Designing a minibinder against a beta-ketoacyl synthase III domain

This site asks a binder to satisfy the backbone hydrogen bonds of an exposed strand edge, cover the hydrophobic surface beside it, and accommodate charged residues on the flanking helices. The target is a bacterial beta-ketoacyl-[acyl-carrier-protein] synthase III C-terminal domain-containing protein. Every structure and change in binding described here is predicted rather than measured.

Target sequence: MPFVRTMGDASLRVLEKAGLTKGDVDYLIPHQANIRIIDSARKRLGLPKDKVIVNLDKYGNTSSASVGIALDEAVKSGKIKKGNNIVLVAFGAGLTWAAMVLKWIKG

Starting minibinder, 79 residues: QREFIIYIEGESAGGSFSARVRIRVKNDREDRRVLRALDRLLQAFLESNGDEFREALRELERRAERSPGSLEFFNAFLR

Computed backbone of the complex, before any changes:
Amino acid sequence: MPFVRTMGDASLRVLEKAGLTKGDVDYLIPHQANIRIIDSARKRLGLPKDKVIVNLDKYGNTSSASVGIALDEAVKSGKIKKGNNIVLVAFGAGLTWAAMVLKWIKG
Amino acid sequence: QREFIIYIEGESAGGSFSARVRIRVKNDREDRRVLRALDRLLQAFLESNGDEFREALRELERRAERSPGSLEFFNAFLR
Repeated sequence: MPFVRTMGDASLRVLEKAGLTKGDVDYLIPHQANIRIIDSARKRLGLPKDKVIVNLDKYGNTSSASVGIALDEAVKSGKIKKGNNIVLVAFGAGLTWAAMVLKWIKG
Repeated sequence: QREFIIYIEGESAGGSFSARVRIRVKNDREDRRVLRALDRLLQAFLESNGDEFREALRELERRAERSPGSLEFFNAFLR
């Protein structure tokens, strides 16, 4: 991936690292992003809205706890299953970004 | 009990990093600790907070299984 400019770019970059394509993505968890950025990343990955997992903490006060709680609840409710690929992505100022692919292989 | 393979990649003006980690989570409490550590890692990287980045990374390393291809870090961020 030459230049990463968006959450979508970052997501595709980490998927390539994992040997996966956007078609392999089961869920997207954006980190501290507004709704426009989230929707753009979702569309870039070809995901319907119900595959985007966000904690609706309206004040955005703690992203770590928010993401962890959201993922844990999705697993406990049976939404996320063994074999699913979950993308966690964050994008900051100055084209700083980080992304993860969590491949759930057991449980 | 859950098990994950986690691929991580990040880039900033100061450097980049990538990793592949296999983590086994024993119970629900451990789930939240791993997921929180992942969020801490992302946040620390975005804020260029090297101390917090290393702390979050150590937390993940403590839970990583020792197996072929389990952990590999390349970054200038940790200099």

The binder's first strand pairs with the target strand running from Trp97 to Lys106, while its first helix lies against target residues including Leu71, Ala90 and Met100. All substitutions are in the binder. Each mutant is built on and compared with the baseline, the best design so far.

The first mutant changes Ile6 to Val, Glu9 to Gln and Glu11 to Ser, and predicted affinity decreases sharply. Both glutamates originally form salt bridges with target Arg13, which neutral side chains cannot do. That loss may matter, but the mutant cannot be placed reliably on the target, so its contacts are unknown.

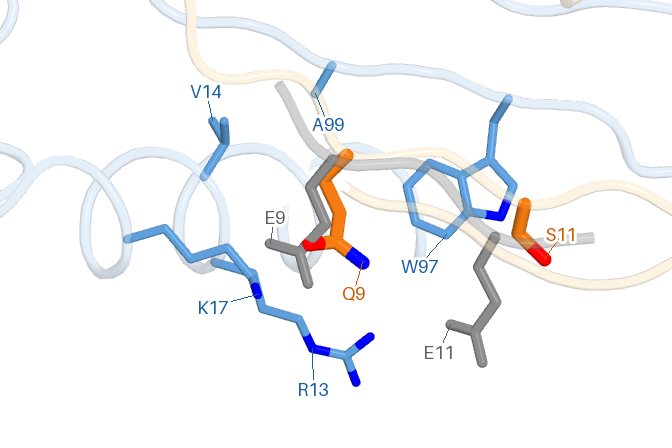
Glu9 to Gln and Glu11 to Ser near target Arg13 and Trp97, with old side chains gray, new ones orange and target residues blue. Each close-up shows one of several predicted models, with close polar atoms joined by dashes; the description keeps to bonds found in a majority of the models.

Changing Gln1 to Ile, Ile6 to Val and Glu11 to Leu gives a poorer predicted binder. Position 1 stays peripheral, and Val6 still meets target Met100 and Leu102. Leu11 keeps the backbone pairing with target Trp97 but loses the side-chain hydrogen bond to it and the salt bridge to target Arg13, a plausible source of the cost.

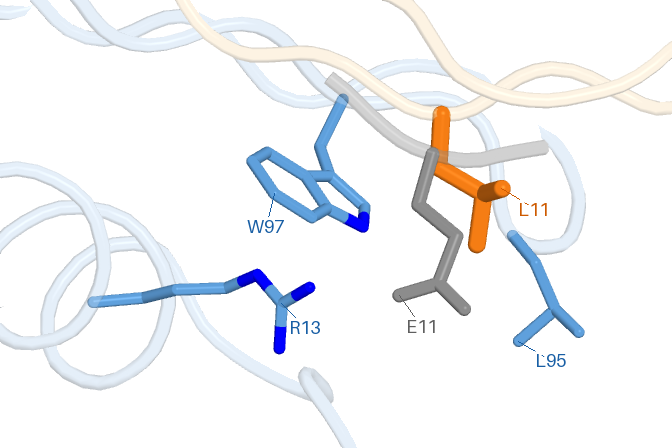
Glu11 to Leu beside target Arg13 and Trp97.

With Glu3 to Leu, Glu11 to Asp and Leu46 to Val, the design ranks far worse. Leu3 loses backbone pairing with target Ile105 and Lys106, the shorter Asp11 misses target Arg13, and Val46 leaves target Thr96 and Trp97. Both ends of the paired strand appear to loosen, though no single substitution can be blamed.

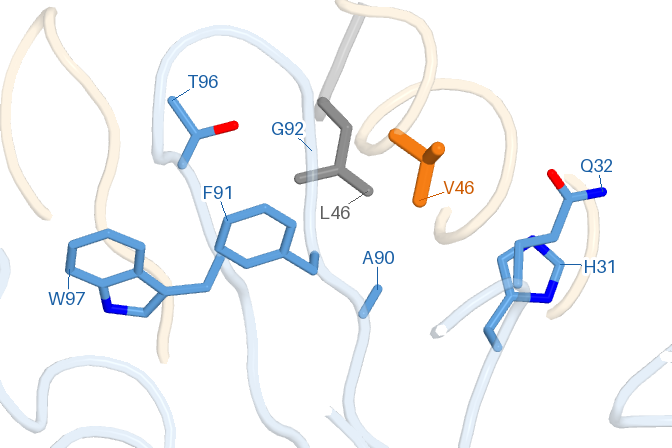
Leu46 to Val among target Ala90, Phe91, Thr96 and Trp97.

Tyr7 to Ile together with Leu46 to Thr is expected to reduce affinity. Ile7 trades packing against target Lys17 for Val101, while Thr46 gives up target Ala90, Thr96 and Trp97 for His31 and a backbone hydrogen bond to Ala93. Binder Glu3 also separates from target Lys106, so the cost may be distributed.

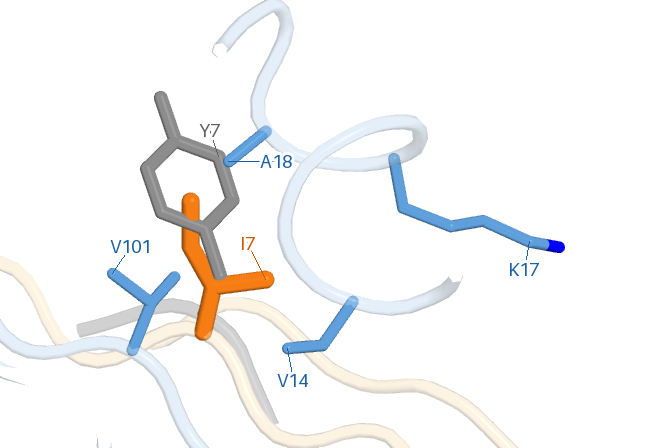
Tyr7 to Ile near target Lys17, Ala18 and Val101.

A mutant carrying Phe4 to Val and Phe17 to Lys is predicted to bind much worse. Phe4 normally rests against target Trp104, whereas Phe17 has no lasting target contact. Lost aromatic packing or a disturbed binder fold could be responsible, but no trustworthy complex emerges to distinguish them.

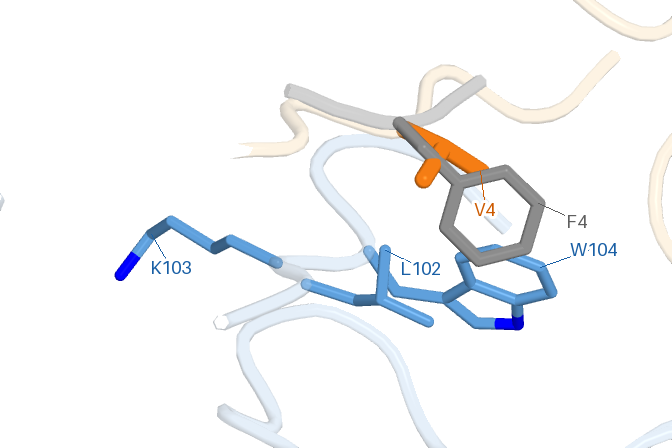
Phe4 to Val beside target Leu102 and Trp104.

Predicted affinity decreases with Arg2 to Phe and Phe45 to Tyr. Phe2 keeps target Trp104 but exchanges Val75 for Lys106, and neighbouring binder Glu3 loses its hold on that lysine. Tyr45 shifts from target Trp97 to Ala98, and binder Glu11 loses its side-chain hydrogen bond to that tryptophan. Either disturbance could contribute.

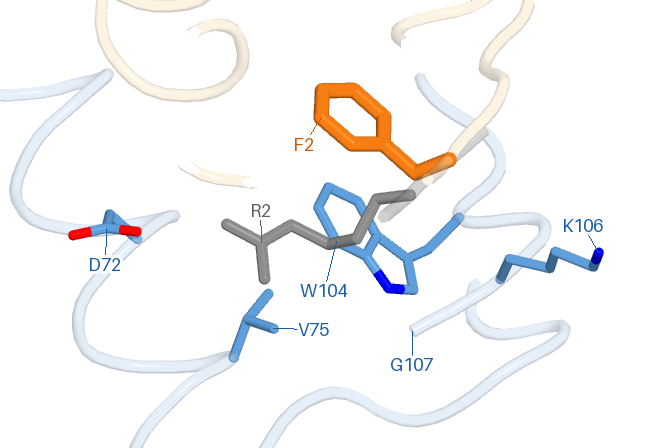
Arg2 to Phe near target Val75, Trp104 and Lys106.

Leu35 to Phe with Leu46 to Thr greatly increases predicted affinity, and both enter the baseline. Leu35 reaches only target Gly68 and Leu71; the phenyl ring also covers target Asp72, Val75 and Leu102, spanning helix and strand. Thr46 retreats to target Gly92. Fuller packing by Phe35 is the likelier explanation, since Thr46 also appeared in a poorer mutant, but neither is tested alone.

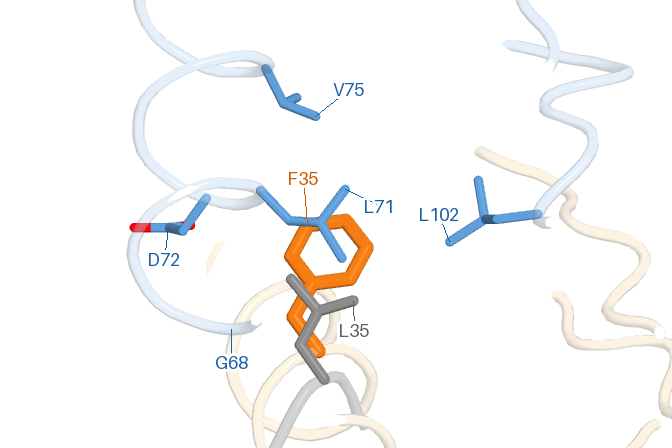
Leu35 to Phe among target Leu71, Asp72, Val75 and Leu102.

Adding Phe4 to Tyr and Asp31 to Gln makes a better predicted binder, which becomes the baseline. Tyr4 preserves the ring's contacts with target Leu102 and Trp104. Asp31 only grazes target Val75, whereas Gln31 hydrogen-bonds to target Asp72. A neutral donor plausibly suits that carboxylate better than another acid does.

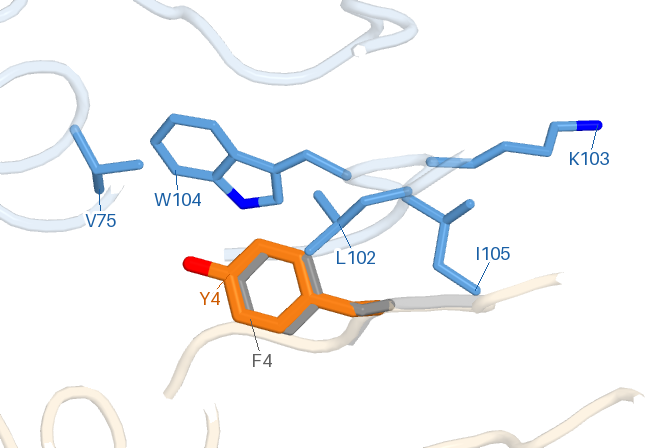
Phe4 to Tyr beside target Leu102 and Trp104.

Glu3 to Leu, Ile5 to Val and Phe45 to Met together leave predicted affinity essentially unchanged, and are not kept. Leu3 and Val5 preserve the backbone pairing and the packing against target Ile105. Met45 retains target Trp97 and Ala98 and adds Thr96, suggesting that a ring is unnecessary here.

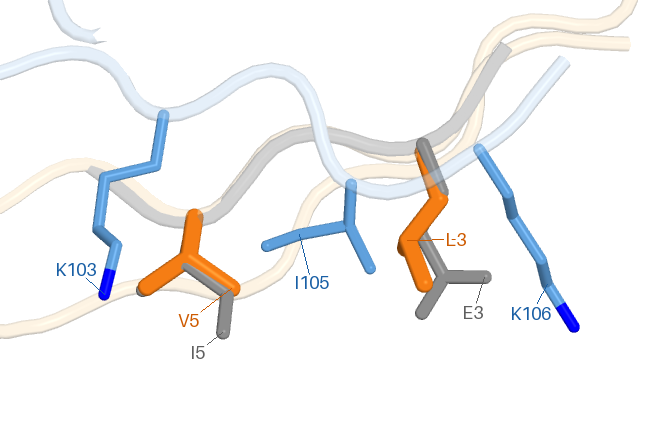
Glu3 to Leu and Ile5 to Val along target Lys103, Ile105 and Lys106.

Pairing Glu3 to Leu with Glu9 to Ala ranks worse. Leu3 keeps its backbone bonds but stops packing against target Lys106, while Ala9 retains the glutamate's partners. Elsewhere, binder Tyr7 loses target Lys17, and binder Phe35 swaps target Leu102 for Trp104. These small shifts do not clearly explain the result.

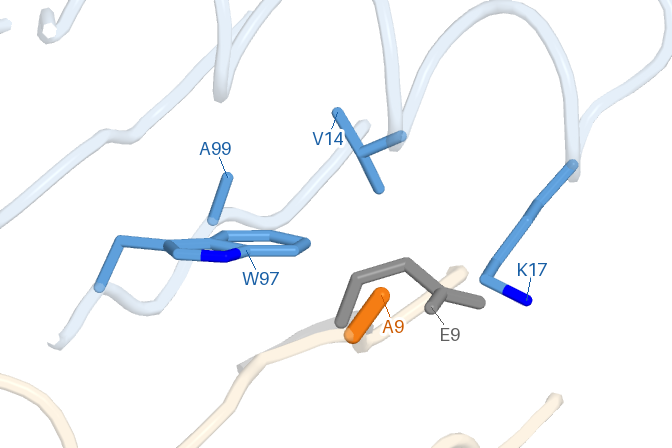
Glu9 to Ala near target Val14, Lys17 and Trp97.

The combination of Glu3 to Leu, Glu11 to Asp and Gly15 to Ile ranks about level with the baseline, which stands. Leu3 holds the same contacts, and Ile15 stays off the interface. Asp11 loses the side-chain hydrogen bond to target Trp97 but keeps the backbone pairing and packing, apparently enough in this setting.

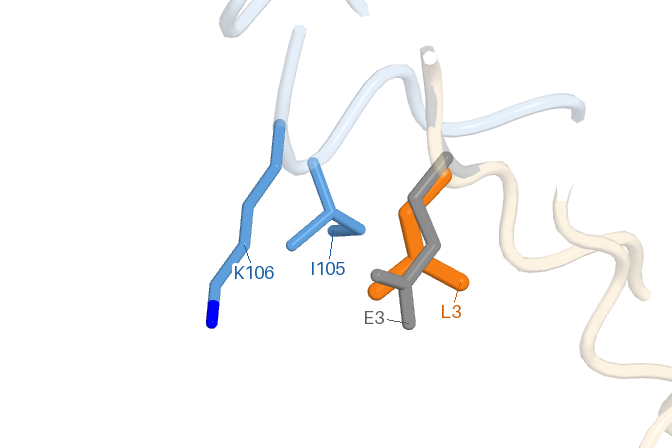
Glu3 to Leu beside target Ile105 and Lys106.

Glu3 to Leu, Gln43 to Val and Phe45 to Thr are together expected to enhance affinity, and all are carried forward. Leu3 changes no contacts, Val43 gives up a hydrogen bond to target His31, and Thr45 touches target Thr96 as well as Trp97 and Ala98. Binder Asp39 gains target Gly68, and binder Leu42 trades target Ala98 for Val89. Smaller side chains may let the helix settle differently, although the contacts offer no firm explanation.

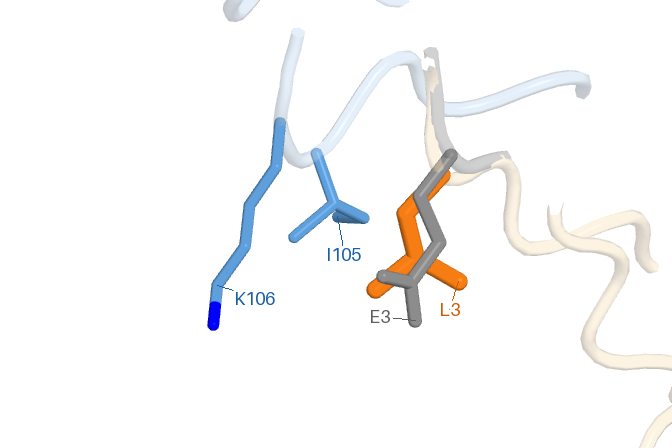
Glu3 to Leu against target Ile105 and Lys106.

Predicted affinity hardly moves with Tyr7 to Ile and Ala13 to Pro, so neither is retained. Ile7 loses target Lys103 but keeps Lys17, Ala18 and the backbone bond to Val101. Pro13 adds a loop contact with target Gly94, without net benefit to the pair.

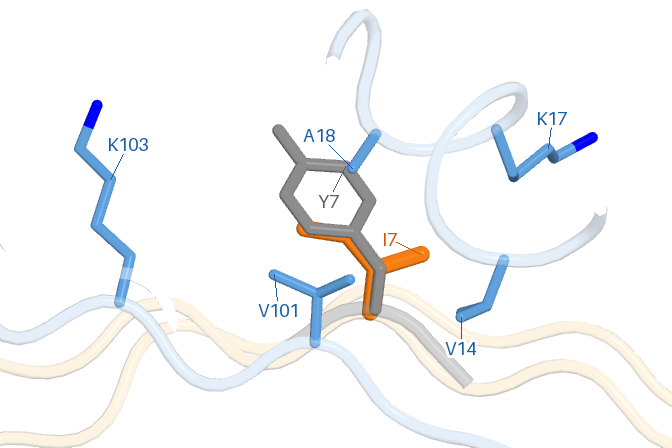
Tyr7 to Ile near target Lys17, Ala18 and Lys103.

Changing Arg2 to Lys, Ser18 to Tyr and Thr46 to Val yields a comparable predicted binder, and the baseline stays. Val46 moves from target His31 onto Ala90, Phe91, Gly92 and Trp97. However, Lys2 loses target Val75, and Tyr18 replaces a hydrogen bond to target Lys17 with packing. Target Arg13 switches its salt bridge from binder Glu11 to Glu9. Gains and losses may cancel.

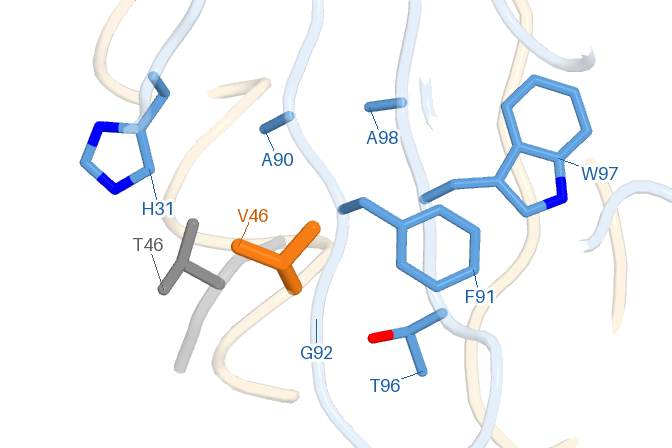
Thr46 to Val among target His31, Ala90, Phe91 and Trp97.

Tyr7 to Ile with Glu9 to Ala is predicted to bind about as well as the baseline, and is not adopted. Ile7 again loses target Lys103, while Ala9 loses target Arg13 and Lys17 but keeps Val14 and Trp97. Both retain their backbone pairing, which may matter more here than side-chain reach.

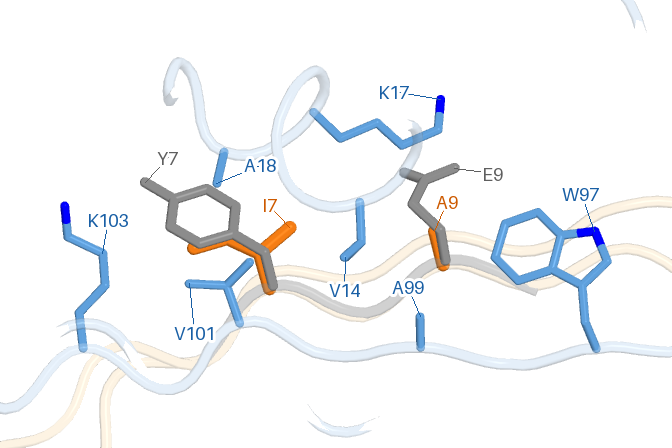
Tyr7 to Ile and Glu9 to Ala near target Val14, Lys17, Trp97 and Val101.

With Tyr7 to Ile and Arg36 to Ser, the ranking is much the same and the baseline holds. Position 36 has no persistent target contact in either form. Ile7 behaves as before, and binder Ser18 loses its hydrogen bond to target Lys17 at no evident cost.

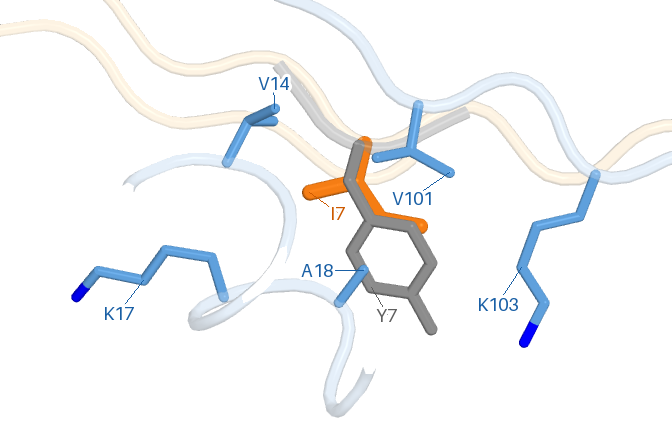
Tyr7 to Ile beside target Lys17, Ala18 and Val101.

Leu3 to Gln and Arg32 to Lys make no appreciable difference to predicted affinity, and are left out. Gln3 reproduces the contacts with target Ile105 and Lys106. Lys32 adds packing against target Asp72 but, like arginine, leaves a positive charge near target Lys76.

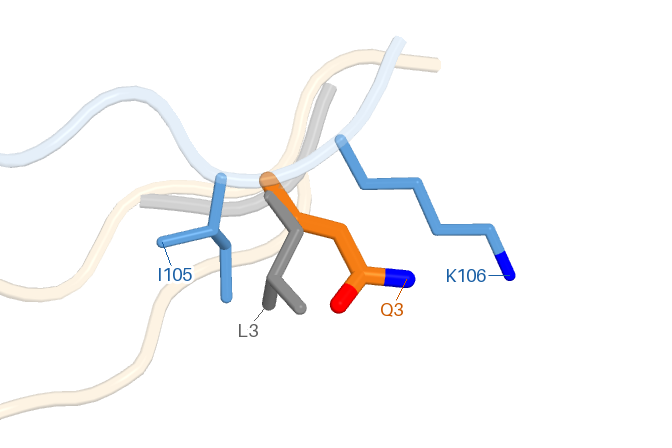
Leu3 to Gln beside target Ile105 and Lys106.

The best design overall carries Glu3 to Leu, Phe4 to Tyr, Asp31 to Gln, Leu35 to Phe, Gln43 to Val, Phe45 to Thr and Leu46 to Thr. It is predicted to bind far better than the start, with a confidently modelled interface.

Final sequence: QRLYIIYIEGESAGGSFSARVRIRVKNDREQRRVFRALDRLLVATTESNGDEFREALRELERRAERSPGSLEFFNAFLR

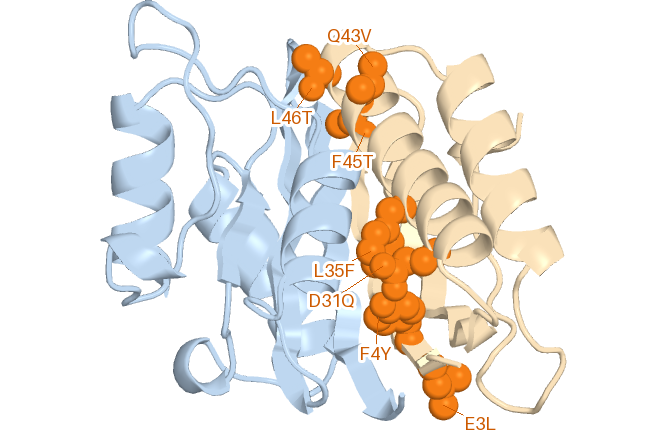
The final complex, with the target pale blue, the binder pale orange and side chains that differ from the start as orange spheres.

The predictions favor a binder strand whose backbone, at positions 3, 5, 7, 9 and 11, pairs along the target edge from Lys106 to Trp97. Several side chains there can vary: Glu, Leu or Gln at 3, Ile or Val at 5 and, in the improved background, Tyr or Ile at 7. An aromatic residue at 4 against target Trp104 and glutamate at 11 near target Arg13 are the safer choices, while the tolerance for Ala9 or Asp11 depends on context.

On the binder helix, the predictions favor Phe35 between target Leu71, Val75 and Leu102, a neutral donor at 31 facing target Asp72, and compact residues at 43, 45 and 46. Leucines at 38, 41 and 42, never varied, cover target Met100. Because substitutions always come in groups, these preferences remain inferences. The changes to avoid are those that fray the pairing near target Lys106, neutralize both binder glutamates near target Arg13, or strip the rings from binder positions 4 and 17 together.